# Mutating a minibinder against LsrG

The target was autoinducer 2-degrading protein LsrG from Thalassoglobus.

Target sequence: MFIVTVNFKAKPDKIEEFREAILFQAKSSRDNEAGCQQFDVVISQDDPSRFFVYEIYDDAAAFEVHKNSPHSAITGERVPDLIEERDLQIWTKIDG

Starting binder sequence: SLPEKLVSNGYNQLKKAWAGSPSKERVLKKFKKEAERILKEEPDPKKAEELILEVYYKYNRQRRAARAAAAAAQ

Co-folded model of the target and the binder:
């Protein structure tokens, strides 16, 4: 299993636009990528501009399909202007 | 433009998805024709993006369905 986490901090005046963009990405990936097992978007209870994204793919190749998908191209054009911070990390599941 | 990038990106993704299928060239030709018509006829870039994405999903779903049917027939 190929696990990706992303921490975002949206610009204060772009929170709703960012929320729309990231929810579009989550639904698109869940619905249209055979190799996307899970795509969760959560917000901080303390800071409404902070988002955490938890993604599970079958393998690295499935993540490449995700990155190159047309819906990811849409998100890649929209998101950079909406955020102040982005931190992407890749993990391997060691249990189960 | 983003609509033009989606046509190129969608084409390349379908090329990979339909690898090994006898229908690959037919599907790629149909996708390109439908997507390029949208580029020509839809002046609103956001609407063009949505329409092109729907065309991509149509052919991607057909590939997934064909593969599922082939697996079930084994």
């Amino acid at each position: 299993m190929f696990i990706v986490t992303v921490n975002f901090k949206a610009k204060p005046d772009k929170i709703e636009e960012f929320r729309e963009a990231i929810l579009f990405q989550a639904k698109s990936s869940r619905d249209n990528e055979a190799g996307c097992q899970q795509f969760d978007v959560v917000i901080s209870q303390d800071d409404p501009s902070r988002f955490f994204v938890y993604e599970i793919y079958d393998d690295a190749a499935a993540f490449e399909v995700h990155k190159n998908s047309p819906h990811s191209a849409i998100t890649g054009e929209r998101v950079p202007d909406l955020i102040e911070e982005r931190d992407l990390q890749i993990w391997t599941k060691i249990d189960g | 433009s983003l609509p033009e990038k989606l046509v190129s990106n969608g084409y390349n993704q379908l090329k990979k998805a339909w690898a090994g299928s006898p229908s690959k060239e037919r599907v790629l030709k149909k996708f390109k024709k439908e997507a390029e018509r949208i580029l020509k006829e839809e002046p609103d870039p956001k609407k063009a993006e949505e329409l092109i994405l729907e065309v991509y999903y149509k052919y991607n779903r057909q590939r997934r369905a064909a593969r599922a049917a082939a697996a079930a027939a084994q």

Every structure and outcome here came from computational prediction, not from a lab measurement.

## 1. Leu6 to Gln, Arg64 to Lys

In the starting binder, the first template, Leu6 on helix 1 rested against the target's Pro70 and Ile74, and Arg64 on helix 3 against its Ala34. The variant was predicted to engage the target less strongly than the template did, and was dropped. It could not be placed reliably. A polar amide seemed a poor match for two nonpolar residues, though Lys64 may have contributed.

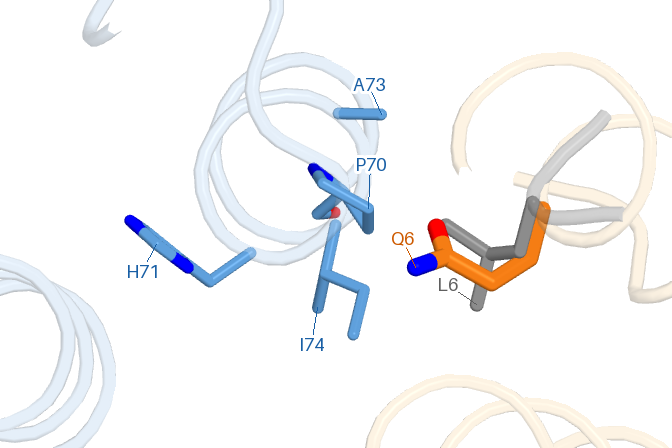
Leu6 to Gln, overlaid on the template's pose near Pro70 and Ile74, with the old side chain gray, the new one orange and target residues blue. The close-ups each come from a single predicted structure, whose polar contacts are dashed; the text counts only contacts that most of the models share.

## 2. Gln13 to Glu, Leu53 to Trp

Gln13, on helix 1, hydrogen-bonded to the target's Val65 backbone and touched its Asn68. Leu53, on helix 3, sat against the target's Phe24, Pro70 and Ile74. The model indicated severely impaired binding, so the template stayed. No trustworthy pose emerged. Glutamate lacks glutamine's side-chain hydrogen-bond donor, and tryptophan may have been too bulky; either could have been responsible.

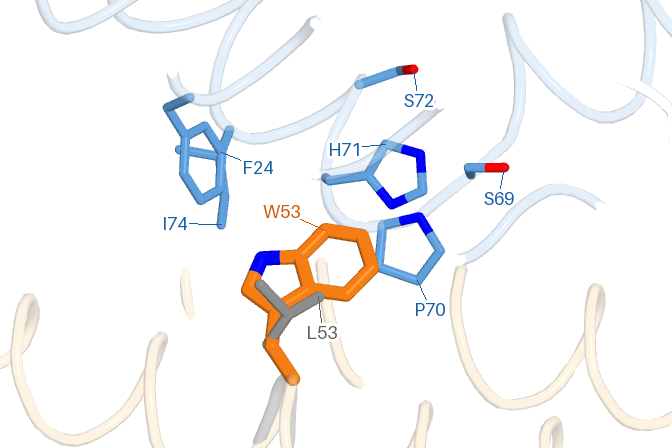
Leu53 to Trp, overlaid on the template's pose near the target's Phe24, Pro70 and Ile74.

## 3. Leu6 to Val

Leu6, which contacted the target's Pro70 and Ile74, was shortened to a β-branched side chain. My read of the prediction was a gain in affinity, and this became the template. Val6 touched only Ile74. The contacts did not explain the gain, although a smaller nonpolar group might have let the helix settle more comfortably.

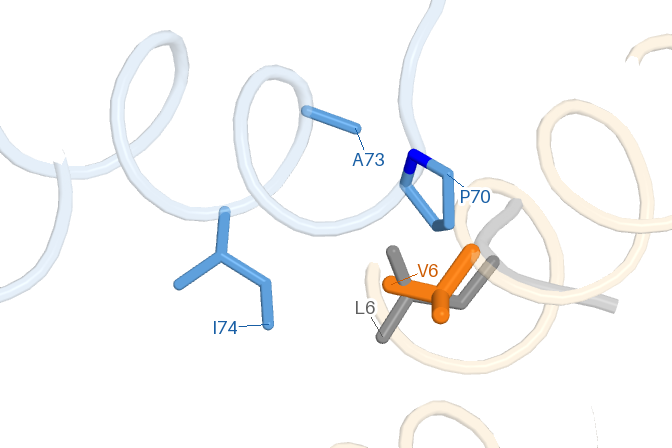
Leu6 to Val beside the target's Pro70, Ala73 and Ile74.

## 4. Arg64 to Thr

Arg64 lay against Ala34 in a target loop. On this prediction, threonine made binding about the same, and it was not kept. Thr64 only grazed Ala34, while the binder's Lys5 gained packing against the target's Glu77. Arginine's charge apparently mattered little here.

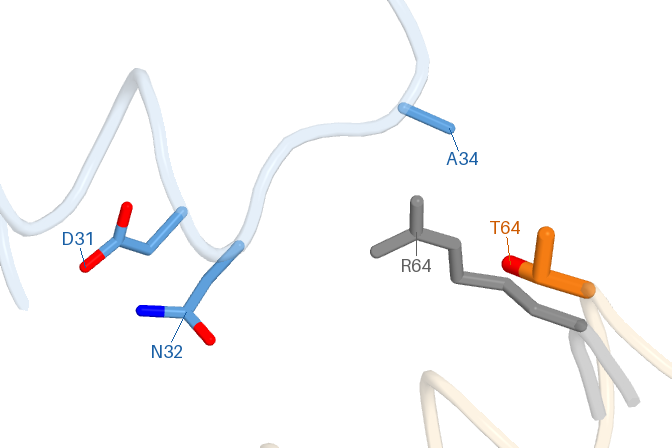
Arg64 to Thr near the target's Asp31, Asn32 and Ala34.

## 5. Asn9 to Leu, Arg64 to Met

Asn9, on helix 1, touched the target's Pro70, and Arg64 its Ala34. Under these mutations, predicted binding was better, and both joined the template.

Leu9 reached the target's Asn68 as well as Pro70, and Met64 its Asn32 as well as Ala34. The binder's Gln13 now hydrogen-bonded to the Asn68 backbone and its Tyr57 to the target's Ser28. Its Leu2 picked up the target's Ala73, though Leu2 and Leu53 both lost Ile74. Broader nonpolar coverage probably helped, but the credit could not be divided.

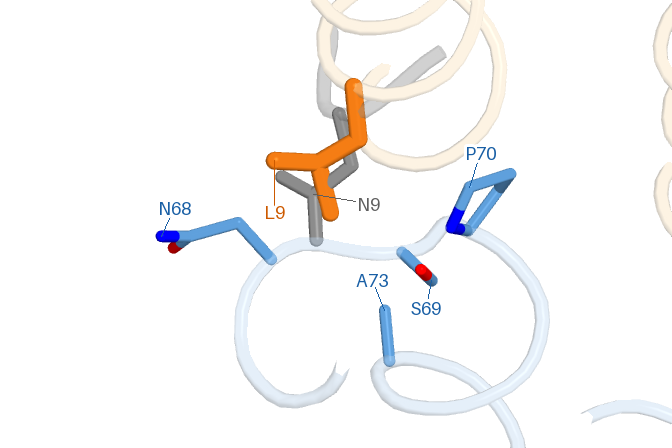
Asn9 to Leu beside the target's Asn68, Ser69 and Pro70.

## 6. Leu2 to Met, Gln13 to Phe

Leu2, at the start of helix 1, touched the target's Ala73 and Glu77. Gln13 bonded to the target's Asn68 backbone and lay against Asn68 and Ser69. Together, the mutations sharply lowered predicted affinity and were discarded.

Met2 kept only Glu77, and Phe13 met the target's Val65 and Ser69 without a hydrogen bond. The binder's Tyr57 also lost its bond to the target's His71. I suspected the lost polar interactions, without clearing Met2.

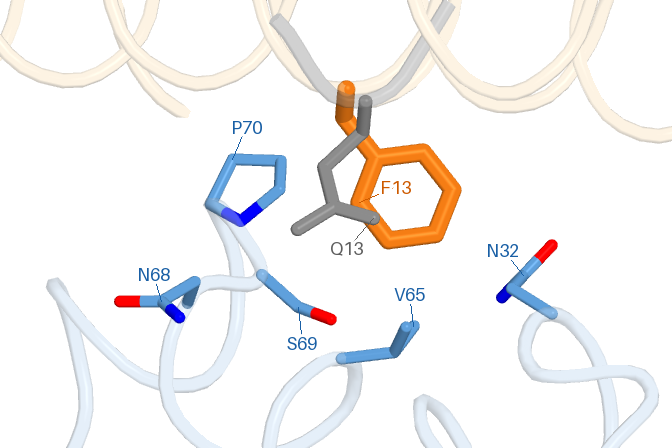
Gln13 to Phe near the target's Val65, Asn68 and Ser69.

## 7. Gln13 to Met

This time Gln13, with its bond to the target's Asn68 backbone, was mutated alone. The variant was predicted to bind less strongly than the template, which was retained. Met13 touched Asn68 but made no hydrogen bond, and the binder's Leu9 and Met64 lost the target's Asn68 and Ala34, respectively. Since methionine is similar in size, the amide was probably what mattered.

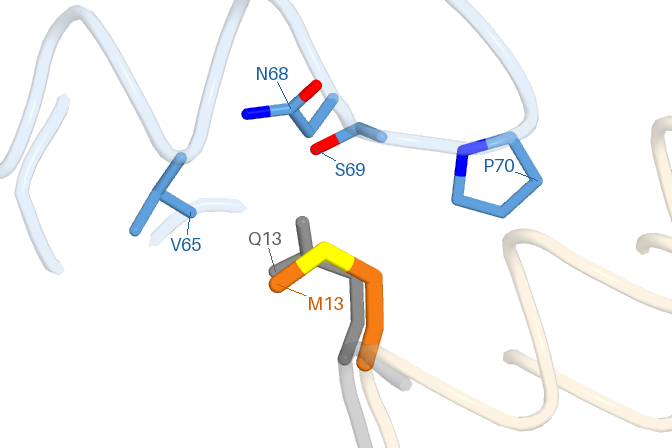
Gln13 to Met beside the target's Val65, Asn68 and Ser69.

## 8. Asn60 to Arg

Asn60, on helix 3, hydrogen-bonded to the backbone of the target's Asn32. The model showed greatly impaired binding, and arginine was rejected. Arg60 hardly reached Asn32, the binder's Met64 lost that residue, and its Tyr57 lost the bond to the target's Ser28. Renewed contacts with the target's Ile74 did not compensate. A long, charged side chain probably fitted poorly and disturbed its neighbours.

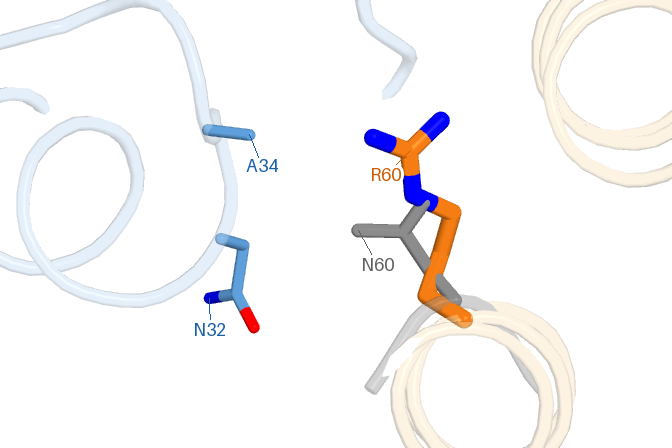
Asn60 to Arg near the target's Asn32 and Ala34.

## 9. Gln13 to Phe, Glu49 to His

Gln13 held its bond to the target's Asn68 backbone, while Glu49, on helix 3, just brushed its Ile74. I read the prediction as a large loss in affinity, and the template stood.

His49 settled against Ile74, and Phe13 against the target's Val65, Ser69 and Pro70. As in variant 6, however, the binder's hydrogen bonds from positions 13 and 57 to Asn68 and His71 vanished. That repetition pointed toward Phe13, though it was never tested alone.

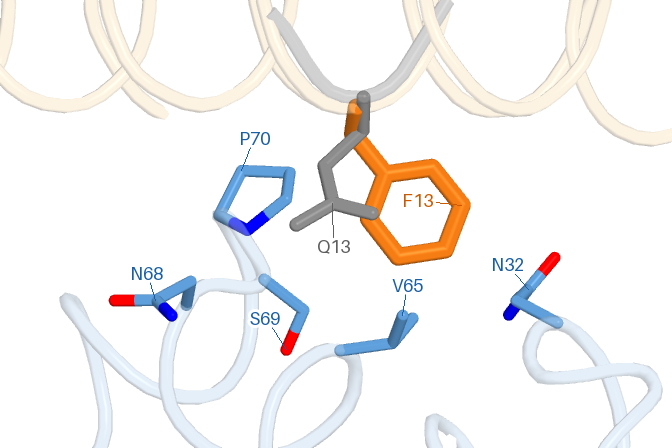
Gln13 to Phe near the target's Val65, Ser69 and Pro70.

## 10. Tyr57 to Phe

Tyr57, on helix 3, hydrogen-bonded to the target's Ser28 and His71 and lay against Asn32 and His71. On this prediction, removing its hydroxyl made binding stronger, and Phe57 entered the template.

The ring kept its packing, the binder's Leu53 regained the target's Ile74, and its Arg61 gained packing against Asn32. Burying a hydroxyl costs its interactions with water, and these bonds may not have repaid that cost. Their loss in earlier variants was therefore perhaps only a symptom.

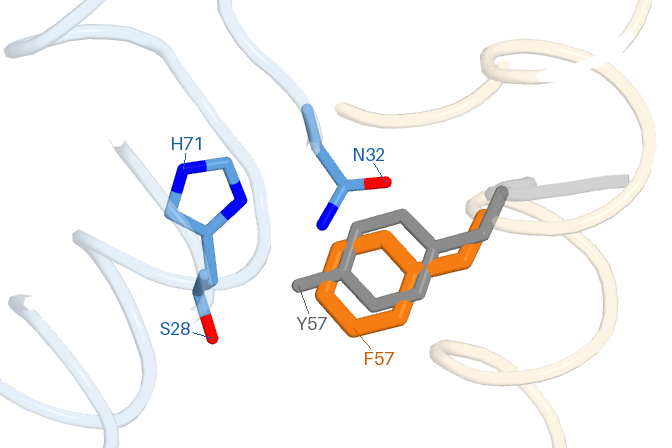
Tyr57 to Phe among the target's Ser28, Asn32 and His71.

## 11. Leu53 to Glu

Leu53 nestled against the target's Phe24, Pro70, His71 and Ile74. With glutamate, predicted binding was far worse, so leucine stayed. The model found no dependable pose. Most likely this largely nonpolar patch could not accommodate a buried carboxylate.

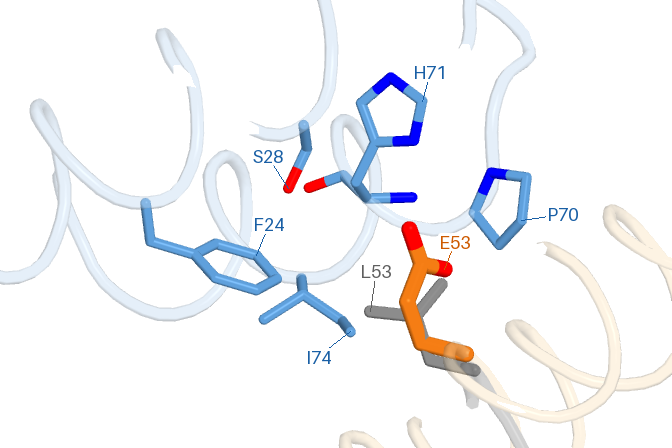
Leu53 to Glu near the target's Phe24, Pro70, His71 and Ile74.

## 12. Val6 to Ile

Val6 touched the target's Ile74. Adding a carbon left predicted affinity essentially unchanged, and valine was retained. Ile6 made the same contact, while the binder's Lys5 lost the target's Ala73. There seemed to be room for the extra carbon but no reward for it.

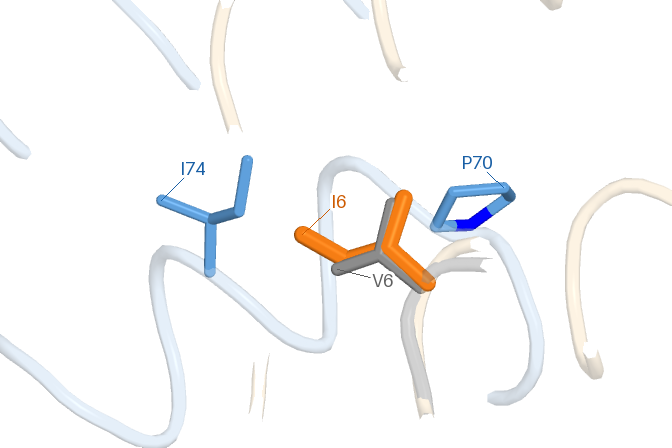
Val6 to Ile beside the target's Pro70 and Ile74.

## 13. Leu2 to Val, Gly10 to Pro

Leu2 lay against the target's Ala73 and Glu77, and Gly10, within helix 1, had only marginal contact with its Pro70. This variant was predicted to engage the target far less strongly, and was set aside. Its placement was uncertain. Proline lacks the backbone NH that a helix needs, making it my main suspect, though Val2 could also have hurt.

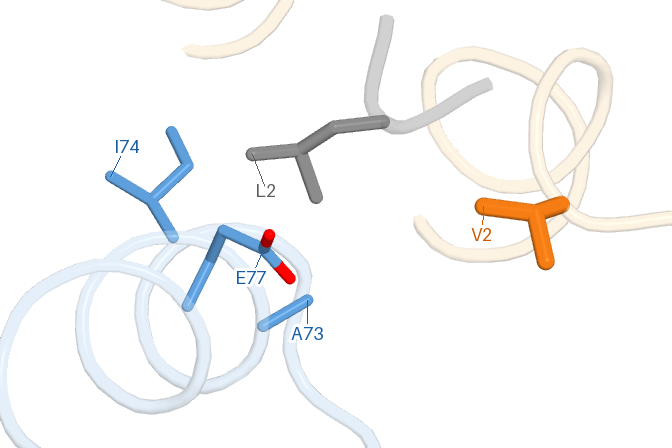
Leu2 to Val, overlaid on the template's pose near the target's Ala73, Ile74 and Glu77.

## 14. Val6 to Ala, Arg61 to Glu

Val6 contacted the target's Ile74, while Arg61, on helix 3, touched and hydrogen-bonded to its Asn32. The model indicated heavily impaired binding, and neither mutation was kept. Ala6 only skimmed the target's Pro70 and Ile74, and Glu61 made no lasting contact. Lost packing, the lost bond or a negative charge near the target's Asp31 could each have contributed.

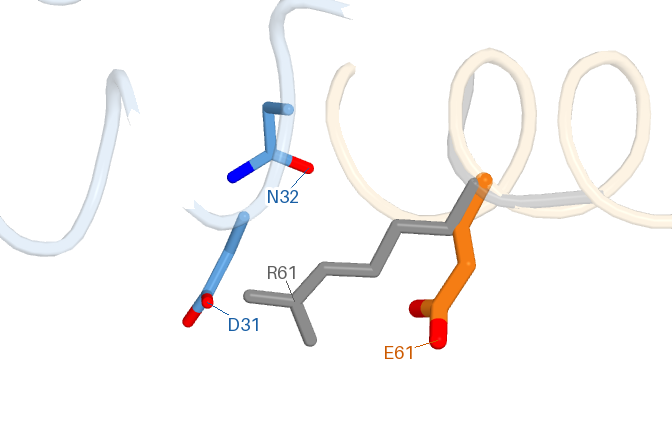
Arg61 to Glu near the target's Asp31 and Asn32.

## 15. Val6 to Leu, Arg67 to Lys

Val6 sat on the target's Ile74, whereas Arg67, late in helix 3, had no stable contact. My read of the prediction was no real difference, so the template stayed.

Leu6 again spanned the target's Pro70 and Ile74, Lys67 stayed clear, and the binder's Gln13 gained a hydrogen bond to the target's Ser69. Valine's advantage in variant 3 may have depended on the earlier background, unless Lys67 masked it here.

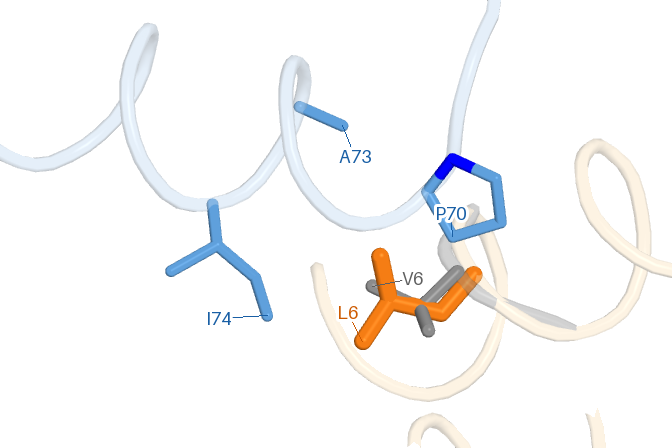
Val6 to Leu beside the target's Pro70, Ala73 and Ile74.

## 16. Val6 to Phe, Phe57 to Thr

Val6 touched the target's Ile74, and Phe57 its Asn32 and His71. On this prediction, the pair made binding much weaker, and it was discarded. No convincing pose was found. A ring may have crowded position 6, and threonine may have left a gap at 57; the effects could not be separated.

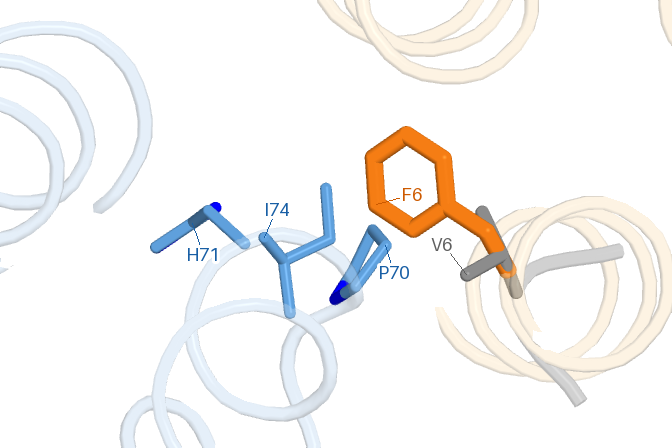
Val6 to Phe, overlaid on the template's pose near the target's Pro70, His71 and Ile74.

## 17. Arg26 to Lys

Arg26, on helix 2, made no persistent contact with the target. With lysine, predicted binding was practically unaffected, and the template was unchanged. Lys26 made no lasting contact either, consistent with a charge-preserving swap away from the interface.

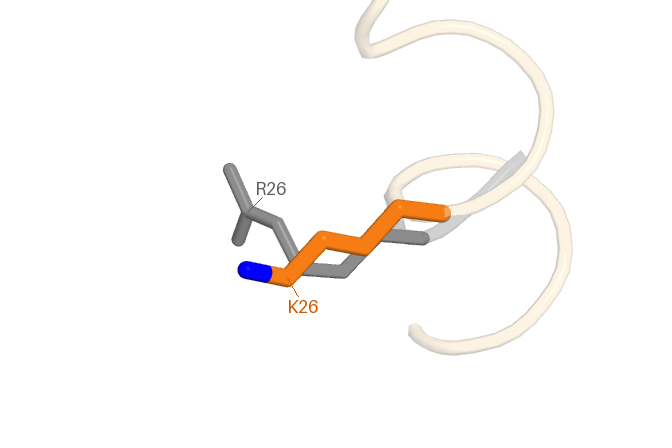
Arg26 to Lys, with no target residue close enough to draw.

## 18. Asn60 to Ile, Ala70 to Glu

Asn60 bonded to the target's Asn32 backbone, and the binder's Ala70, near the end of helix 3, had no regular contact. The mutations raised predicted affinity, and both entered the template.

Ile60 lay against Asn32, Glu70 stayed off the target, and the binder's Phe57 gained the target's Ser28. Some packing by the binder's Gln13, Leu53 and Arg61 was lost. Ile60 was the likelier contributor, although it was not isolated. Nonpolar packing apparently could replace this hydrogen bond, so arginine's problem had probably been its length or charge.

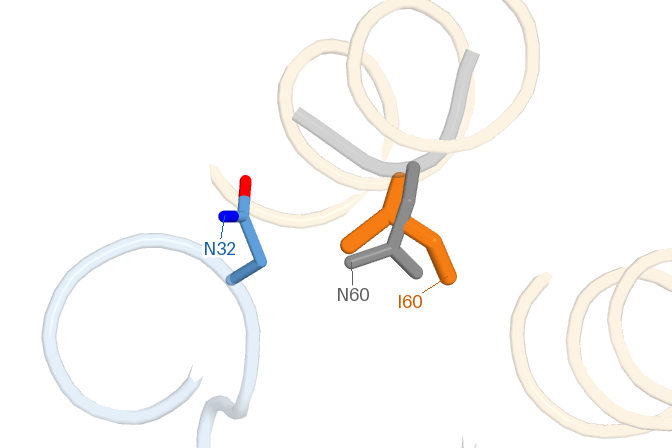
Asn60 to Ile beside the target's Asn32.

## 19. Leu2 to Trp

Leu2 rested on the target's Ala73 and Glu77. The tryptophan variant was predicted to bind far less strongly than the template, and was dropped. The model could not settle on a pose. The indole may have been too large to lie against this target helix.

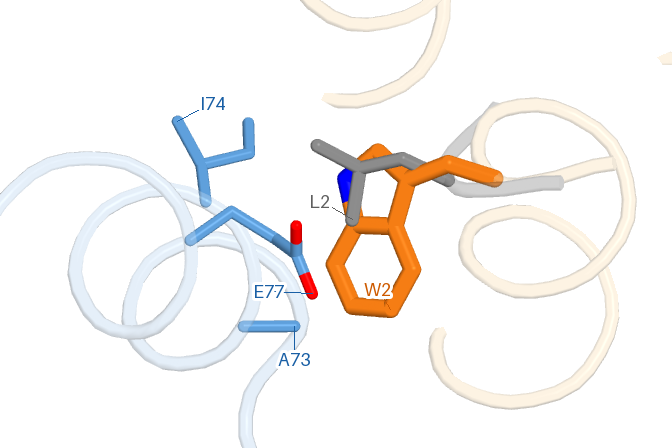
Leu2 to Trp, overlaid on the template's pose near the target's Ala73, Ile74 and Glu77.

## What this target wants

The best design was variant 18, carrying Leu6 to Val, Asn9 to Leu, Tyr57 to Phe, Asn60 to Ile, Arg64 to Met and Ala70 to Glu. It was predicted to bind far better than the starting binder, with a confidently modelled interface.

Final binder sequence: SLPEKVVSLGYNQLKKAWAGSPSKERVLKKFKKEAERILKEEPDPKKAEELILEVYFKYIRQRMAARAAEAAAQ

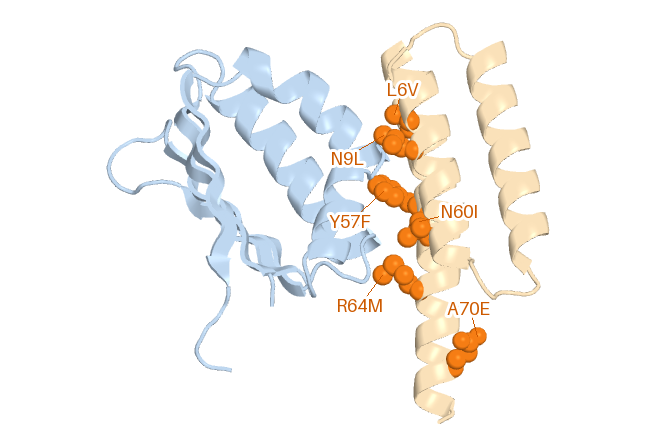
The final complex, with the target pale blue, the binder pale orange and side chains that differ from the start as orange spheres.

On binder helix 1, the predictions favored medium aliphatic side chains: Leu2 against the target's Ala73 and Glu77, Val6 against Pro70 and Ile74 (Ile or Leu also served), and Leu9 against Pro70. Position 13 favored glutamine, whose amide bonded to the target's Val65 and Asn68 backbone.

On binder helix 3, they favored Leu53 against the target's Phe24, Pro70 and His71, and a hydroxyl-free Phe57 against Ser28, Asn32 and His71. Ile60 and Met64 supplied nonpolar cover around Asn32 and Ala34, though each arrived with another mutation. Tyr56 touched the target's Pro70 and was never varied, while Arg61 kept a hydrogen bond to Asn32.

The clearest things to avoid in the binder were Trp2, Met13, Glu53 and Arg60, each predicted to weaken binding on its own. Paired mutations also cast doubt on Gln, Ala or Phe at 6, Pro10, Phe or Glu at 13, Trp53, Thr57 and Glu61. Overall, the predictions favored snug nonpolar packing with a few well-placed hydrogen bonds over extra bulk or buried charge.